# Substitutions in a minibinder against a TdeIII family endonuclease

The target is a TdeIII family type II restriction endonuclease, a DNA-cutting enzyme from Gammaproteobacteria. Its binding site consists mostly of helices that mix nonpolar and polar side chains, along with loops that carry some charged residues.

Target sequence: MTLLDIKVKEQLKKILKLDSRIDDKLSDILNGDVSPYFLSLMGLEITLIAKVSHSLSTTFGMSFYEQVCEILAEEAGYKVARQHKILGEVSREVNEYLQDTLDRKGYVPNREEEIKKIVELAGTGTEIEHPDSTADVFITKPDGTEIYIDITTVKPNKKEFRTMKRKLLTWTAMRLSVKPDAKVQAYIAIPYNPESGDYTRFSDCYDRADLLVEDELWELVSAGKYNSNRIQEVFKSLNKEVTEKVKNKLDEALKR

Starting binder, 64 residues: MKKLTKKEIRKIVEKQMKKRPEVVKKLGEEEFKKEFSKAMLDLLDQPREQGQIFMWNALMEVLG

Computed backbone of the complex, before any changes:
């Protein structure tokens, strides 16, 4: 295992919190926070695992992928921040452009054309906070390129993609209103590709260049030194420990 | 995530039927197999995050 693998593994172990998570979900079952039909049908073992799995989904969606991006970017020598607030304003002209264009029937998203338009229409603004102006990950490369990442960890629905697409362009407009010569790259990141082959879900809502799918994300933030296979190997390296903890907790619970 | 074969699913369901004779008596064998298999397959199809897949793989090892 490399140094990066060890750092990612230690972060994964912090996030898993298996002992407390299992105990909390057992308590929820005992207190009746569970479908009585599901518990009767599936039994304690399967019900517990389902509730723990659901709890982990929230944790991964909220923090783990951001934290891995931070670790990788730091080790690549990049400046990085999580939950970075973007300051600036969106001109009336940009707002009208986004509204009239993104929701227009038959519009085909085109990242290059959209950015060019925002550069033309961005006004001069002040450093003002705006709702939804927080990037999950912000990276500054040595050449001054600014990378803003909105991470999604679930299969986004169509409305979610439309919201994220507008958000990328809004962030770009805000930043350029404060620093017109900023080199801004904003992305939607999908850390794990559930599809066979290229990612195609709701592709009419974005330009493919708006996305960082799986290795596109990991290789970008790590300057090519990390990828999804390494992350999967980290998960596999914990499998025996996780299995033993789950089995022991279930055995203890079943003695009741 | 490792996909379960129909043979593997059947073995798990039959093992679980033996653990829950009261539920099987109440529902009947065919209804238990139907409801349990549906619920288990729904659980297998839900994970979209690597952490959920990781946890589901650990479940399969615990169940045998």
């Amino acid at each position: 295992m490399t140094l990066l693998d060890i750092k990612v593994k230690e972060q994964l172990k912090k996030i898993l919190k298996l002992d407390s998570r299992i105990d909390d979900k057992l308590s929820d079952i005992l207190n009746g926070d569970v479908s009585p039909y599901f518990l009767s049908l599936m039994g304690l073992e399967i019900t517990l695992i389902a509730k723990v799995s659901h709890s982990l989904s929230t944790t991964f969606g909220m923090s783990f992928y951001e934290q891995v991006c931070e670790i990788l970017a730091e080790e690549a020598g990049y400046k990085v921040a999580r939950q970075h607030k973007i300051l600036g304003e969106v001109s009336r002209e940009v707002n009208e452009y986004l509204q009239d264009t993104l929701d227009r029937k038959g519009y085909v998203p085109n990242r290059e054309e959209e950015i060019k338009k925002i550069v033309e229409l961005a006004g001069t603004g002040t450093e003002i906070e705006h709702p939804d102006s927080t990037a999950d990950v912000f990276i500054t490369k040595p050449d001054g390129t600014e990378i803003y990442i909105d991470i999604t960890t679930v299969k986004p629905n169509k409305k979610e993609f439309r919201t994220m697409k507008r958000k990328l362009l809004t962030w770009t407009a805000m930043r350029l209103s404060v620093k017109p010569d900023a080199k801004v790259q904003a992305y939607i990141a999908i850390p794990y590709n559930p599809e066979s082959g290229d990612y195609t879900r709701f592709s009419d809502c974005y330009d493919r260049a708006d996305l960082l799918v799986e290795d596109e994300l990991w290789e970008l933030v790590s300057a090519g030194k990390y990828n999804s296979n390494r992350i999967q190997e980290v998960f596999k390296s914990l499998n025996k420990e996780v299995t033993e903890k789950v089995k022991n907790k279930l055995d203890e619970a079943l003695k009741r | 995530m490792k996909k379960l074969t129909k043979k593997e699913i059947r073995k798990i369901v039959e093992k679980q039927m033996k653990k829950r004779p009261e539920v099987v008596k109440k529902l009947g064998e065919e209804e238990f197999k139907k409801e349990f298999s549906k619920a288990m397959l729904d659980l297998l199809d839900q994970p979209r995050e690597q952490g959920q897949i990781f946890m589901w793989n650990a479940l399969m090892e615990v169940l045998g």

All structures and outcomes here are computed, so statements about binding describe predicted interface quality, untested by experiment. Each step makes one or more substitutions in the best binder so far, called the reference.

## Along binder helices 3 and 4

Step 1 makes I53S in helix 4, where the isoleucine rests against target Tyr192. The variant is predicted to bind about as tightly as the starting design, which remains the reference. The serine only grazes target Asn239, while binder Gln52 gains a hydrogen bond to the backbone of target Ser53 and binder Glu49 leaves target Thr153. These gains and losses may cancel.

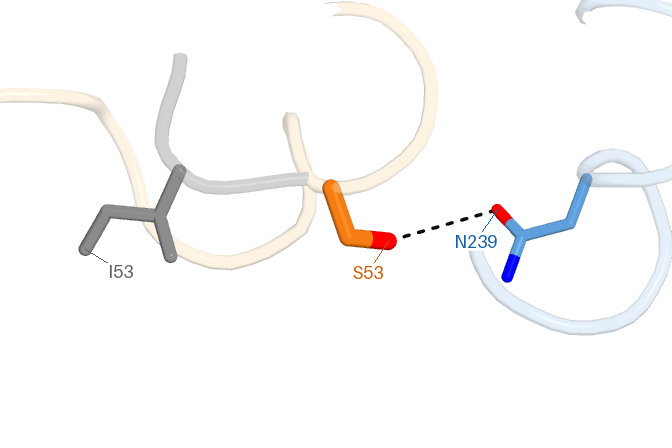
I53S near target Asn239, with the old side chain in gray, the new one in orange and the target residue in blue. Only one of the repeated predictions is pictured each time, with dashes for its possible hydrogen bonds; the discussion ignores those that don't recur across predictions.

Step 2 combines K19R in helix 1, L43Y in helix 3 and E61D in helix 4. Binder Lys19 forms a salt bridge with target Glu45, Leu43 touches target Phe38 and Ala50, and Glu61 hydrogen-bonds to target Asn239 and Thr243. Predicted binding is weaker, and the set is dropped. Arginine keeps the salt bridge and tyrosine bonds to the backbone of target Ala50, but the shorter aspartate loses the glutamate's hydrogen bonds. That lost reach may matter, though no substitution is isolated.

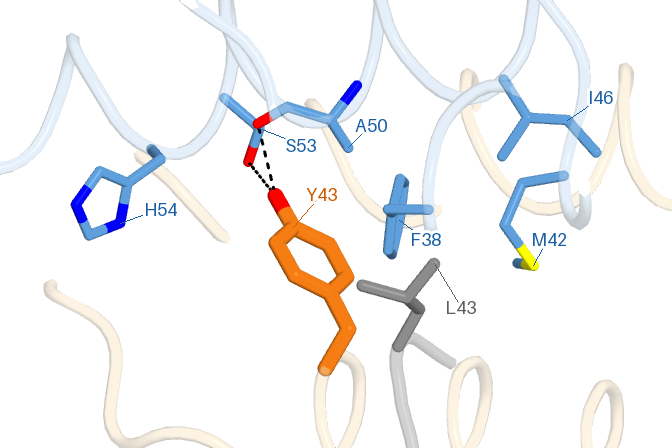
L43Y among target Phe38, Met42, Ile46 and Ala50.

Step 3, A58G, removes a helix 4 methyl group that brushes target Asn239, Val242 and Thr243. The prediction is essentially unchanged, so the reference stays. Glycine also makes only glancing contacts, which suggests that the methyl contributes little.

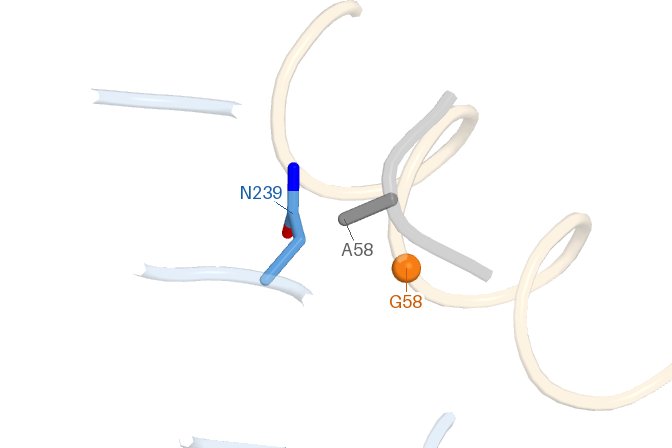
A58G beside target Asn239.

## The pocket around binder position 54

Step 4 introduces F54K in helix 4, replacing a ring that lies against target Phe235, Leu238, Asn239 and Val242. This variant is predicted to bind much more weakly and is discarded. It cannot be placed reliably on the target, so its contacts are unknown. A likely cause is the cost of burying a charge among mostly nonpolar side chains.

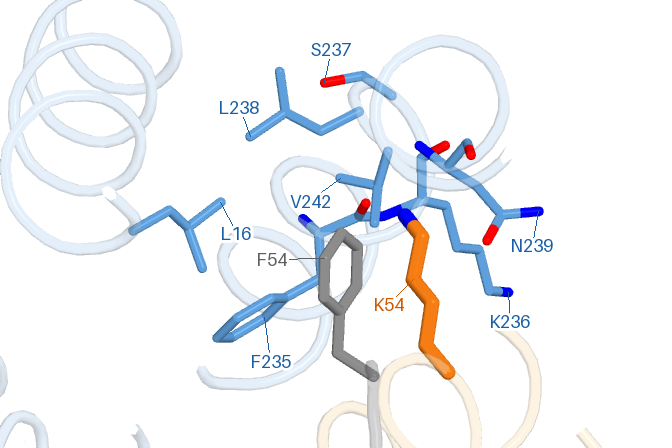
F54K laid onto the reference pose, with target Leu16, Phe235, Leu238, Asn239 and Val242.

Step 5 replaces the same ring with a neutral amide through F54Q. Modelled binding is again much weaker, and phenylalanine stays. Of the ring's partners, glutamine keeps only target Phe235, and the binder shifts position. Avoiding a charge is apparently not enough, as the pocket seems to need a large nonpolar surface.

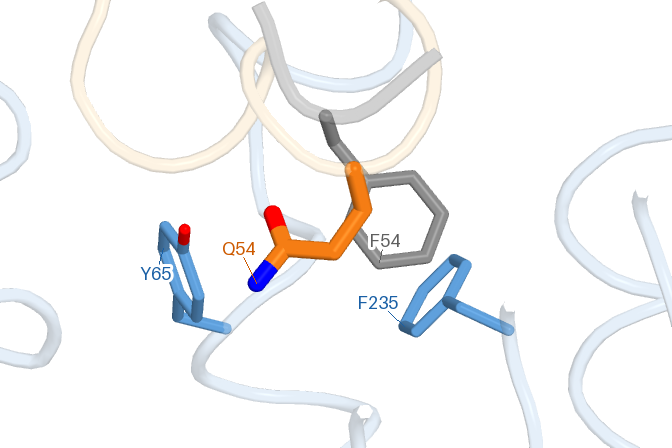
F54Q with target Tyr65 and Phe235.

## Where binder helices 3 and 4 meet

Step 6 tests E49L near the end of helix 3, where the glutamate touches and hydrogen-bonds to target Thr153. The design is predicted to bind more weakly and is not kept. Leucine settles against target Val154, while binder Met55 loses target Val52 and Leu56. A polar side chain may suit this spot better, but the lost hydrogen bond cannot be the whole reason, since step 1 loses it without penalty.

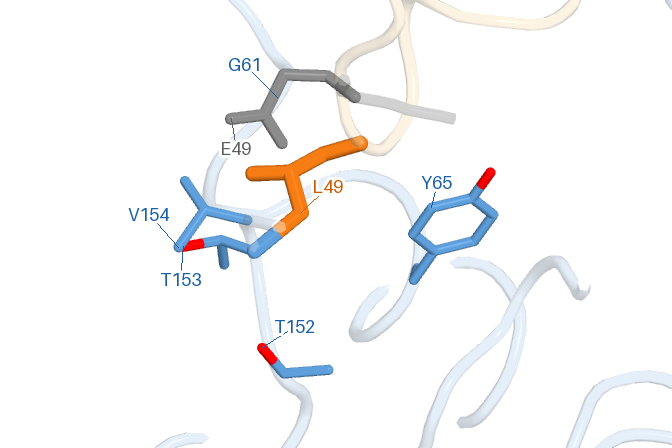
E49L near target Tyr65, Thr153 and Val154.

Step 7 reverses a charge in helix 3 with R48E. The arginine lies against target Lys155, which is also positive. Predicted affinity holds level, and the reference is retained. Glutamate removes the like-charge pairing but only skims target Val154, Tyr192 and Pro194, and binder Met55 again loses contacts. Any electrostatic relief may be offset by looser packing.

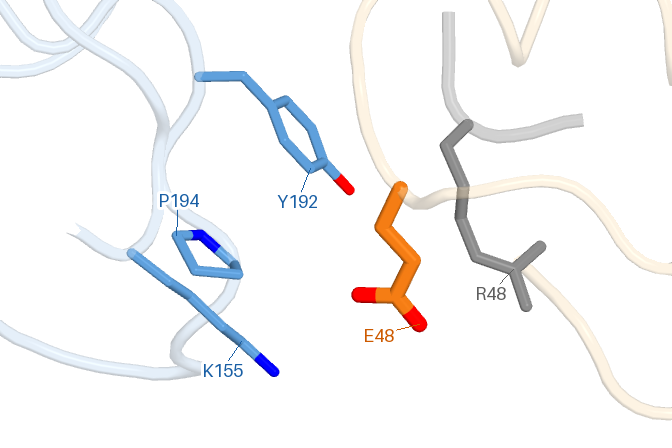
R48E with target Lys155, Tyr192 and Pro194.

In step 8, M55V shortens a helix 4 side chain that spans target Val52, Ser53 and Leu56. The variant is expected to bind about as tightly as before and is not adopted. Valine reaches only target Ser53, so the full length of methionine appears dispensable in this design.

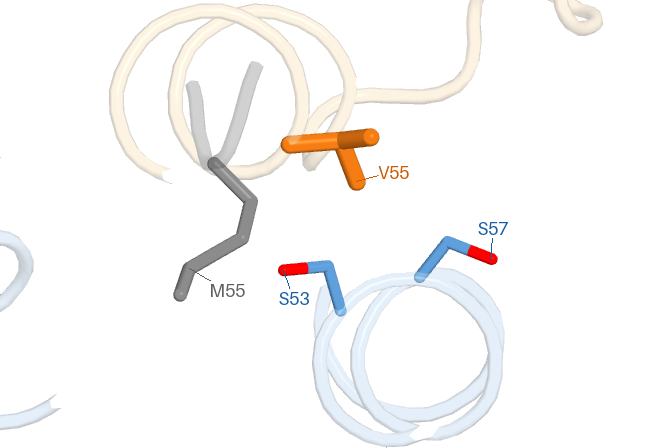
M55V beside target Ser53 and Ser57.

Step 9 makes P47I in helix 3, where the proline has no lasting contact with the target. The result is predicted to bind more tightly and becomes the reference. Isoleucine meets target Ser53, binder Glu49 trades target Thr153 for a salt bridge with target Lys155, and binder Met1 reaches target Tyr192. Proline lacks the backbone NH that helices use for hydrogen bonding, so replacing it may both add contact surface and let this segment sit better.

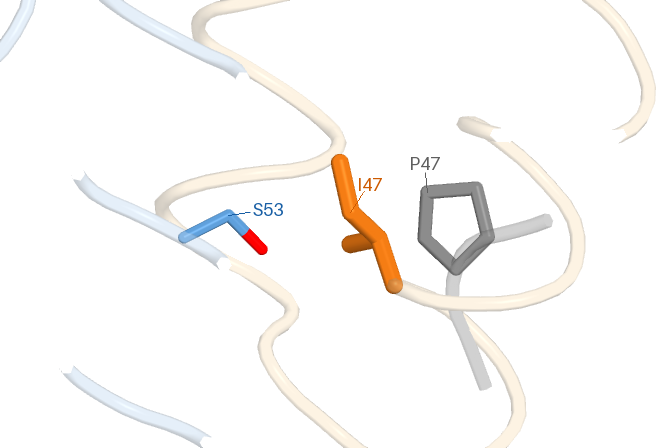
P47I next to target Ser53.

## Binder helices 1 and 4 and the N-terminus

Step 10 applies R10E to a helix 1 arginine that makes no persistent target contact. Computed binding hardly changes, and the substitution is left behind. Glutamate finds no partner either, probably because the position lies too far from the target for its charge to matter.

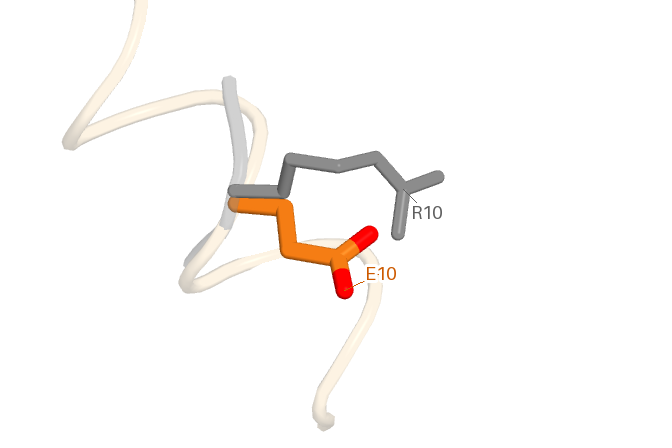
R10E, with no target residue close enough to draw.

Step 11 is N57D, at a helix 4 asparagine that leans on target Asn239. The variant is predicted to bind about as tightly as the reference, which stands. Aspartate keeps that contact, plausibly because its shape is so similar. Elsewhere, binder Gln52 gains target Phe60, and binder Glu61 loses its hydrogen bond to target Thr243.

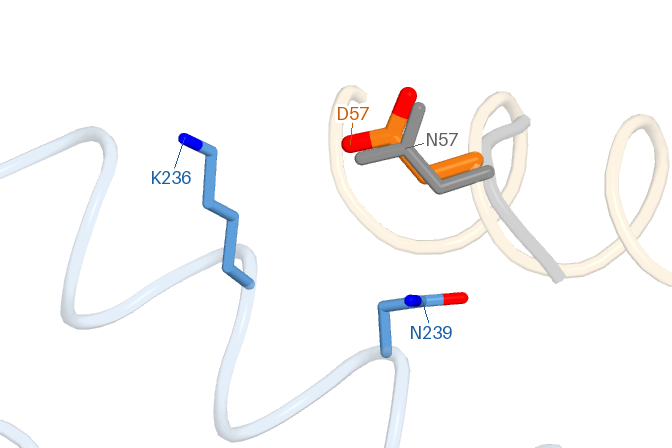
N57D with target Lys236 and Asn239.

Step 12 brings together M1F, F54H and M55Q. At the binder's N-terminus, Met1 touches target Tyr192 and bonds to it through the backbone. Binder Phe54 now sits among target Leu16, Leu56, Leu238, Asn239 and Val242, and Met55 covers target Ile49, Val52, Ser53, Leu56 and Val242. Predicted binding weakens sharply, and none is kept. The new phenylalanine stays on target Tyr192 without the hydrogen bond, histidine touches target Leu16, Leu18 and Leu56, and glutamine loses target Ile49 and Val242. Adjacent polar groups probably suit this greasy surface poorly, though their effects cannot be separated from that of M1F.

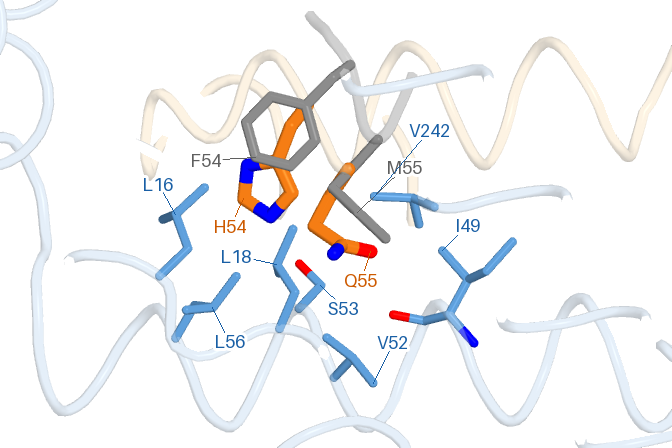
F54H and M55Q among target Leu16, Leu18, Ile49, Val52, Leu56 and Val242.

## The patch at target Tyr37 and Leu41

Step 13 joins F32V and E35W in helix 3 with N57T in helix 4. Binder Phe32 and Glu35 both touch target Leu41, Glu35 hydrogen-bonds to target Tyr37, and Asn57 contacts target Asn239. This design is predicted to bind far more weakly and is set aside. Valine has no stable partner, whereas tryptophan lies on target Tyr37 and Leu41 and threonine keeps target Asn239. Binder Arg20 also loses its hydrogen bonds to the backbone of target Leu41 and Met42, bonding to that of target Ser40 instead. Redistributing bulk may unsettle the whole patch.

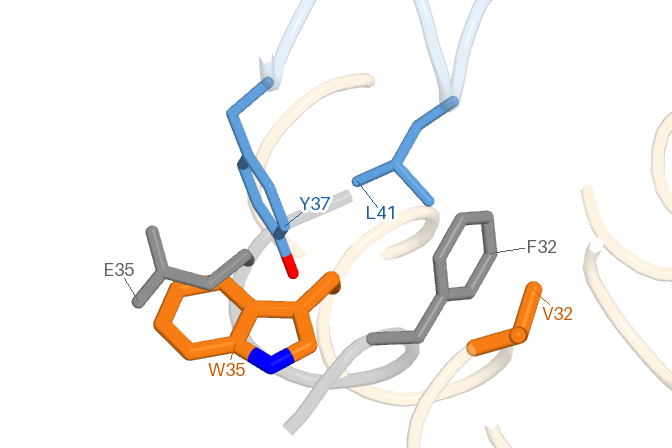
E35W and F32V with target Tyr37 and Leu41.

Step 14 changes only the glutamate bonded to target Tyr37, through E35M. No clear difference in binding is predicted, so the reference carries on. Methionine contacts target Tyr37 and Leu41, while binder Glu49 loses its salt bridge. Nonpolar contact may make up for the missing hydrogen bond.

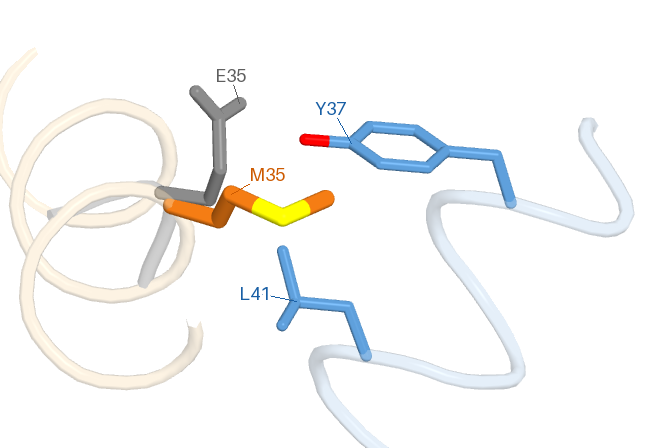
E35M beside target Tyr37 and Leu41.

## Binder helix 4 and its neighbours

Step 15 combines Q50S, at the end of helix 3, with I53S and N57D. Binder Gln50 hydrogen-bonds to target Ser57, Ile53 touches target Tyr192 and Phe235, and Asn57 rests on target Asn239. The combination is predicted to bind more tightly, and all three substitutions enter the reference. Binder Ser53 and Asp57 now hydrogen-bond to target Asn239, as does the backbone of binder Phe54. Binder Ser50 makes only light contact, while Gln52 settles onto target Leu56 and Phe60.

I53S and N57D each make little difference alone on earlier references. The smaller residue at binder position 50 may let them engage the target's amide together, but Q50S is not tested alone, so the credit belongs to the set.

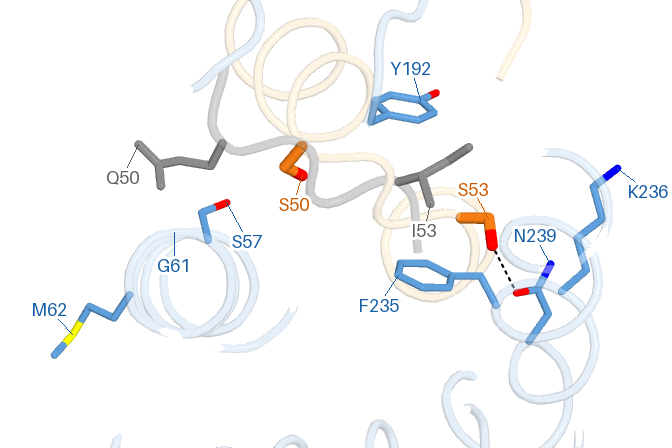
Q50S and I53S with target Ser57, Tyr192, Phe235 and Asn239.

Step 16 makes F36E, S50Q and F54I. Binder Phe36, in helix 3, lies on target Met42 and Ile46, and Ser50 brushes target Ser57, Phe60, Tyr65 and Tyr192. Binder Phe54 is surrounded by target Leu16, Phe60, Phe235, Leu238, Asn239 and Val242. Much weaker binding is predicted, leaving the reference intact. No dependable bound arrangement emerges, so contacts cannot explain the result. A charge on a nonpolar patch, renewed bulk at position 50 and the loss of the pocket's ring could each contribute.

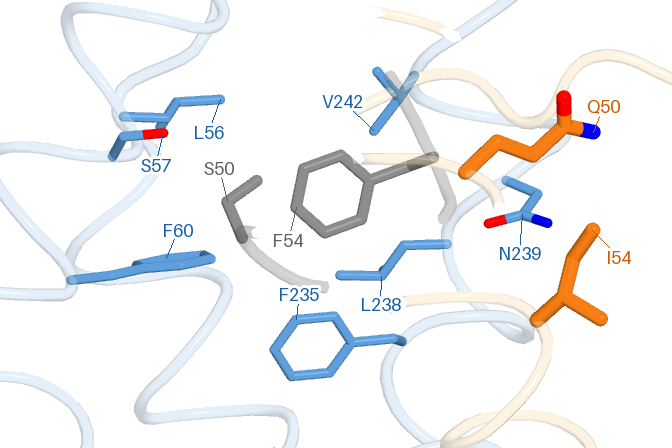
F54I and S50Q laid onto the reference pose, near target Ser57, Phe60, Phe235 and Leu238.

Step 17 places L59R in helix 4, where the leucine nestles against target Ile46 and Ile49. The variant is predicted to bind much more weakly, and leucine is retained. Arginine holds no consistent contact, and the binder moves, pulling its Ile47 off target Ser53 and its Arg48 off target Pro194. The target's isoleucines presumably offer a charged group nothing in return for the water it would shed.

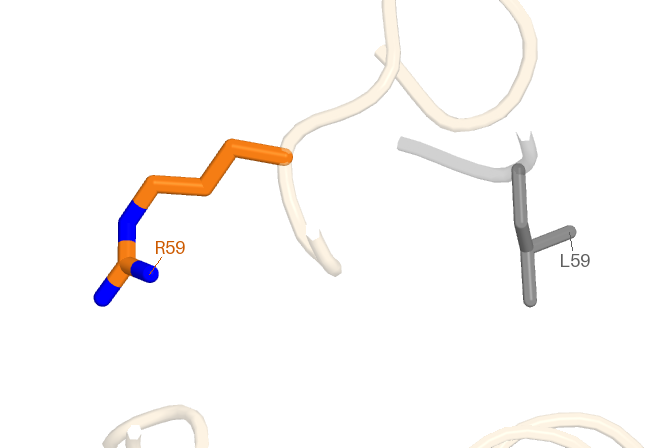
L59R, with no target residue near enough to be shown.

Step 18 tries F54H alone, replacing the ring that reaches from target Leu16 and Phe60 to Leu238 and Val242. Predicted binding is weaker, and the reference is unchanged. Histidine keeps target Leu16, Phe60 and Phe235 but loses Leu238, Asn239 and Val242. Its smaller, more polar ring probably fills the pocket only in part. That would fit a milder penalty than with lysine or glutamine, although those are tested on a different reference.

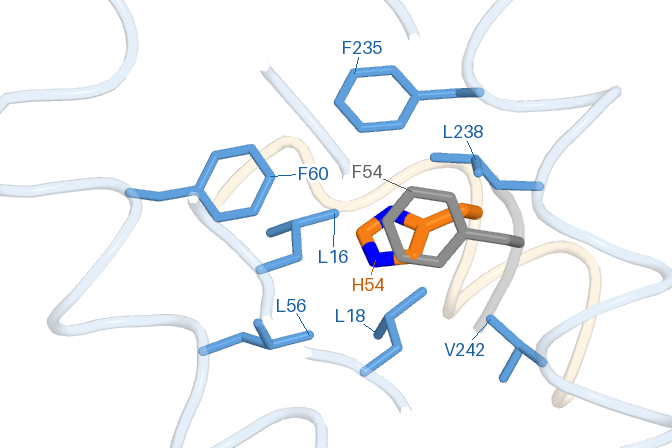
F54H among target Leu16, Phe60, Phe235, Leu238 and Val242.

## The whole interface

The best design comes from step 15 and carries P47I, Q50S, I53S and N57D. It is predicted to bind much more tightly than the start, and its interface is modelled with confidence.

Final binder: MKKLTKKEIRKIVEKQMKKRPEVVKKLGEEEFKKEFSKAMLDLLDQIRESGQSFMWDALMEVLG

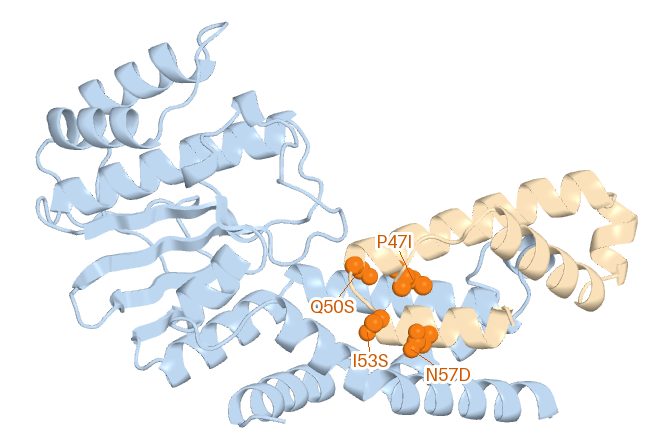
The final complex, with the target in pale blue, the binder in pale orange and side chains that differ from the start as orange spheres.

The predictions favor nonpolar anchors on binder helix 4: phenylalanine at position 54, in the pocket lined by target Leu16, Phe60, Phe235, Leu238 and Val242, and leucine at 59, against target Ile46 and Ile49. Nearby, they favor isoleucine over proline at binder position 47, and glutamate over leucine at 49, which ends up paired with target Lys155. Binder Ser50, Ser53 and Asp57 are favored as a group, with the latter two hydrogen-bonding to target Asn239.

Binder Phe32 and Phe36 cover target Leu41, Met42 and Ile46 and look worth keeping, though that evidence comes only from combined substitutions. Binder positions 10, 35, 48, 55 and 58 tolerate the single changes tried, without predicted gain. The clearest things to avoid, according to the predictions, are a polar or charged side chain at position 54 and a charged one such as arginine at 59.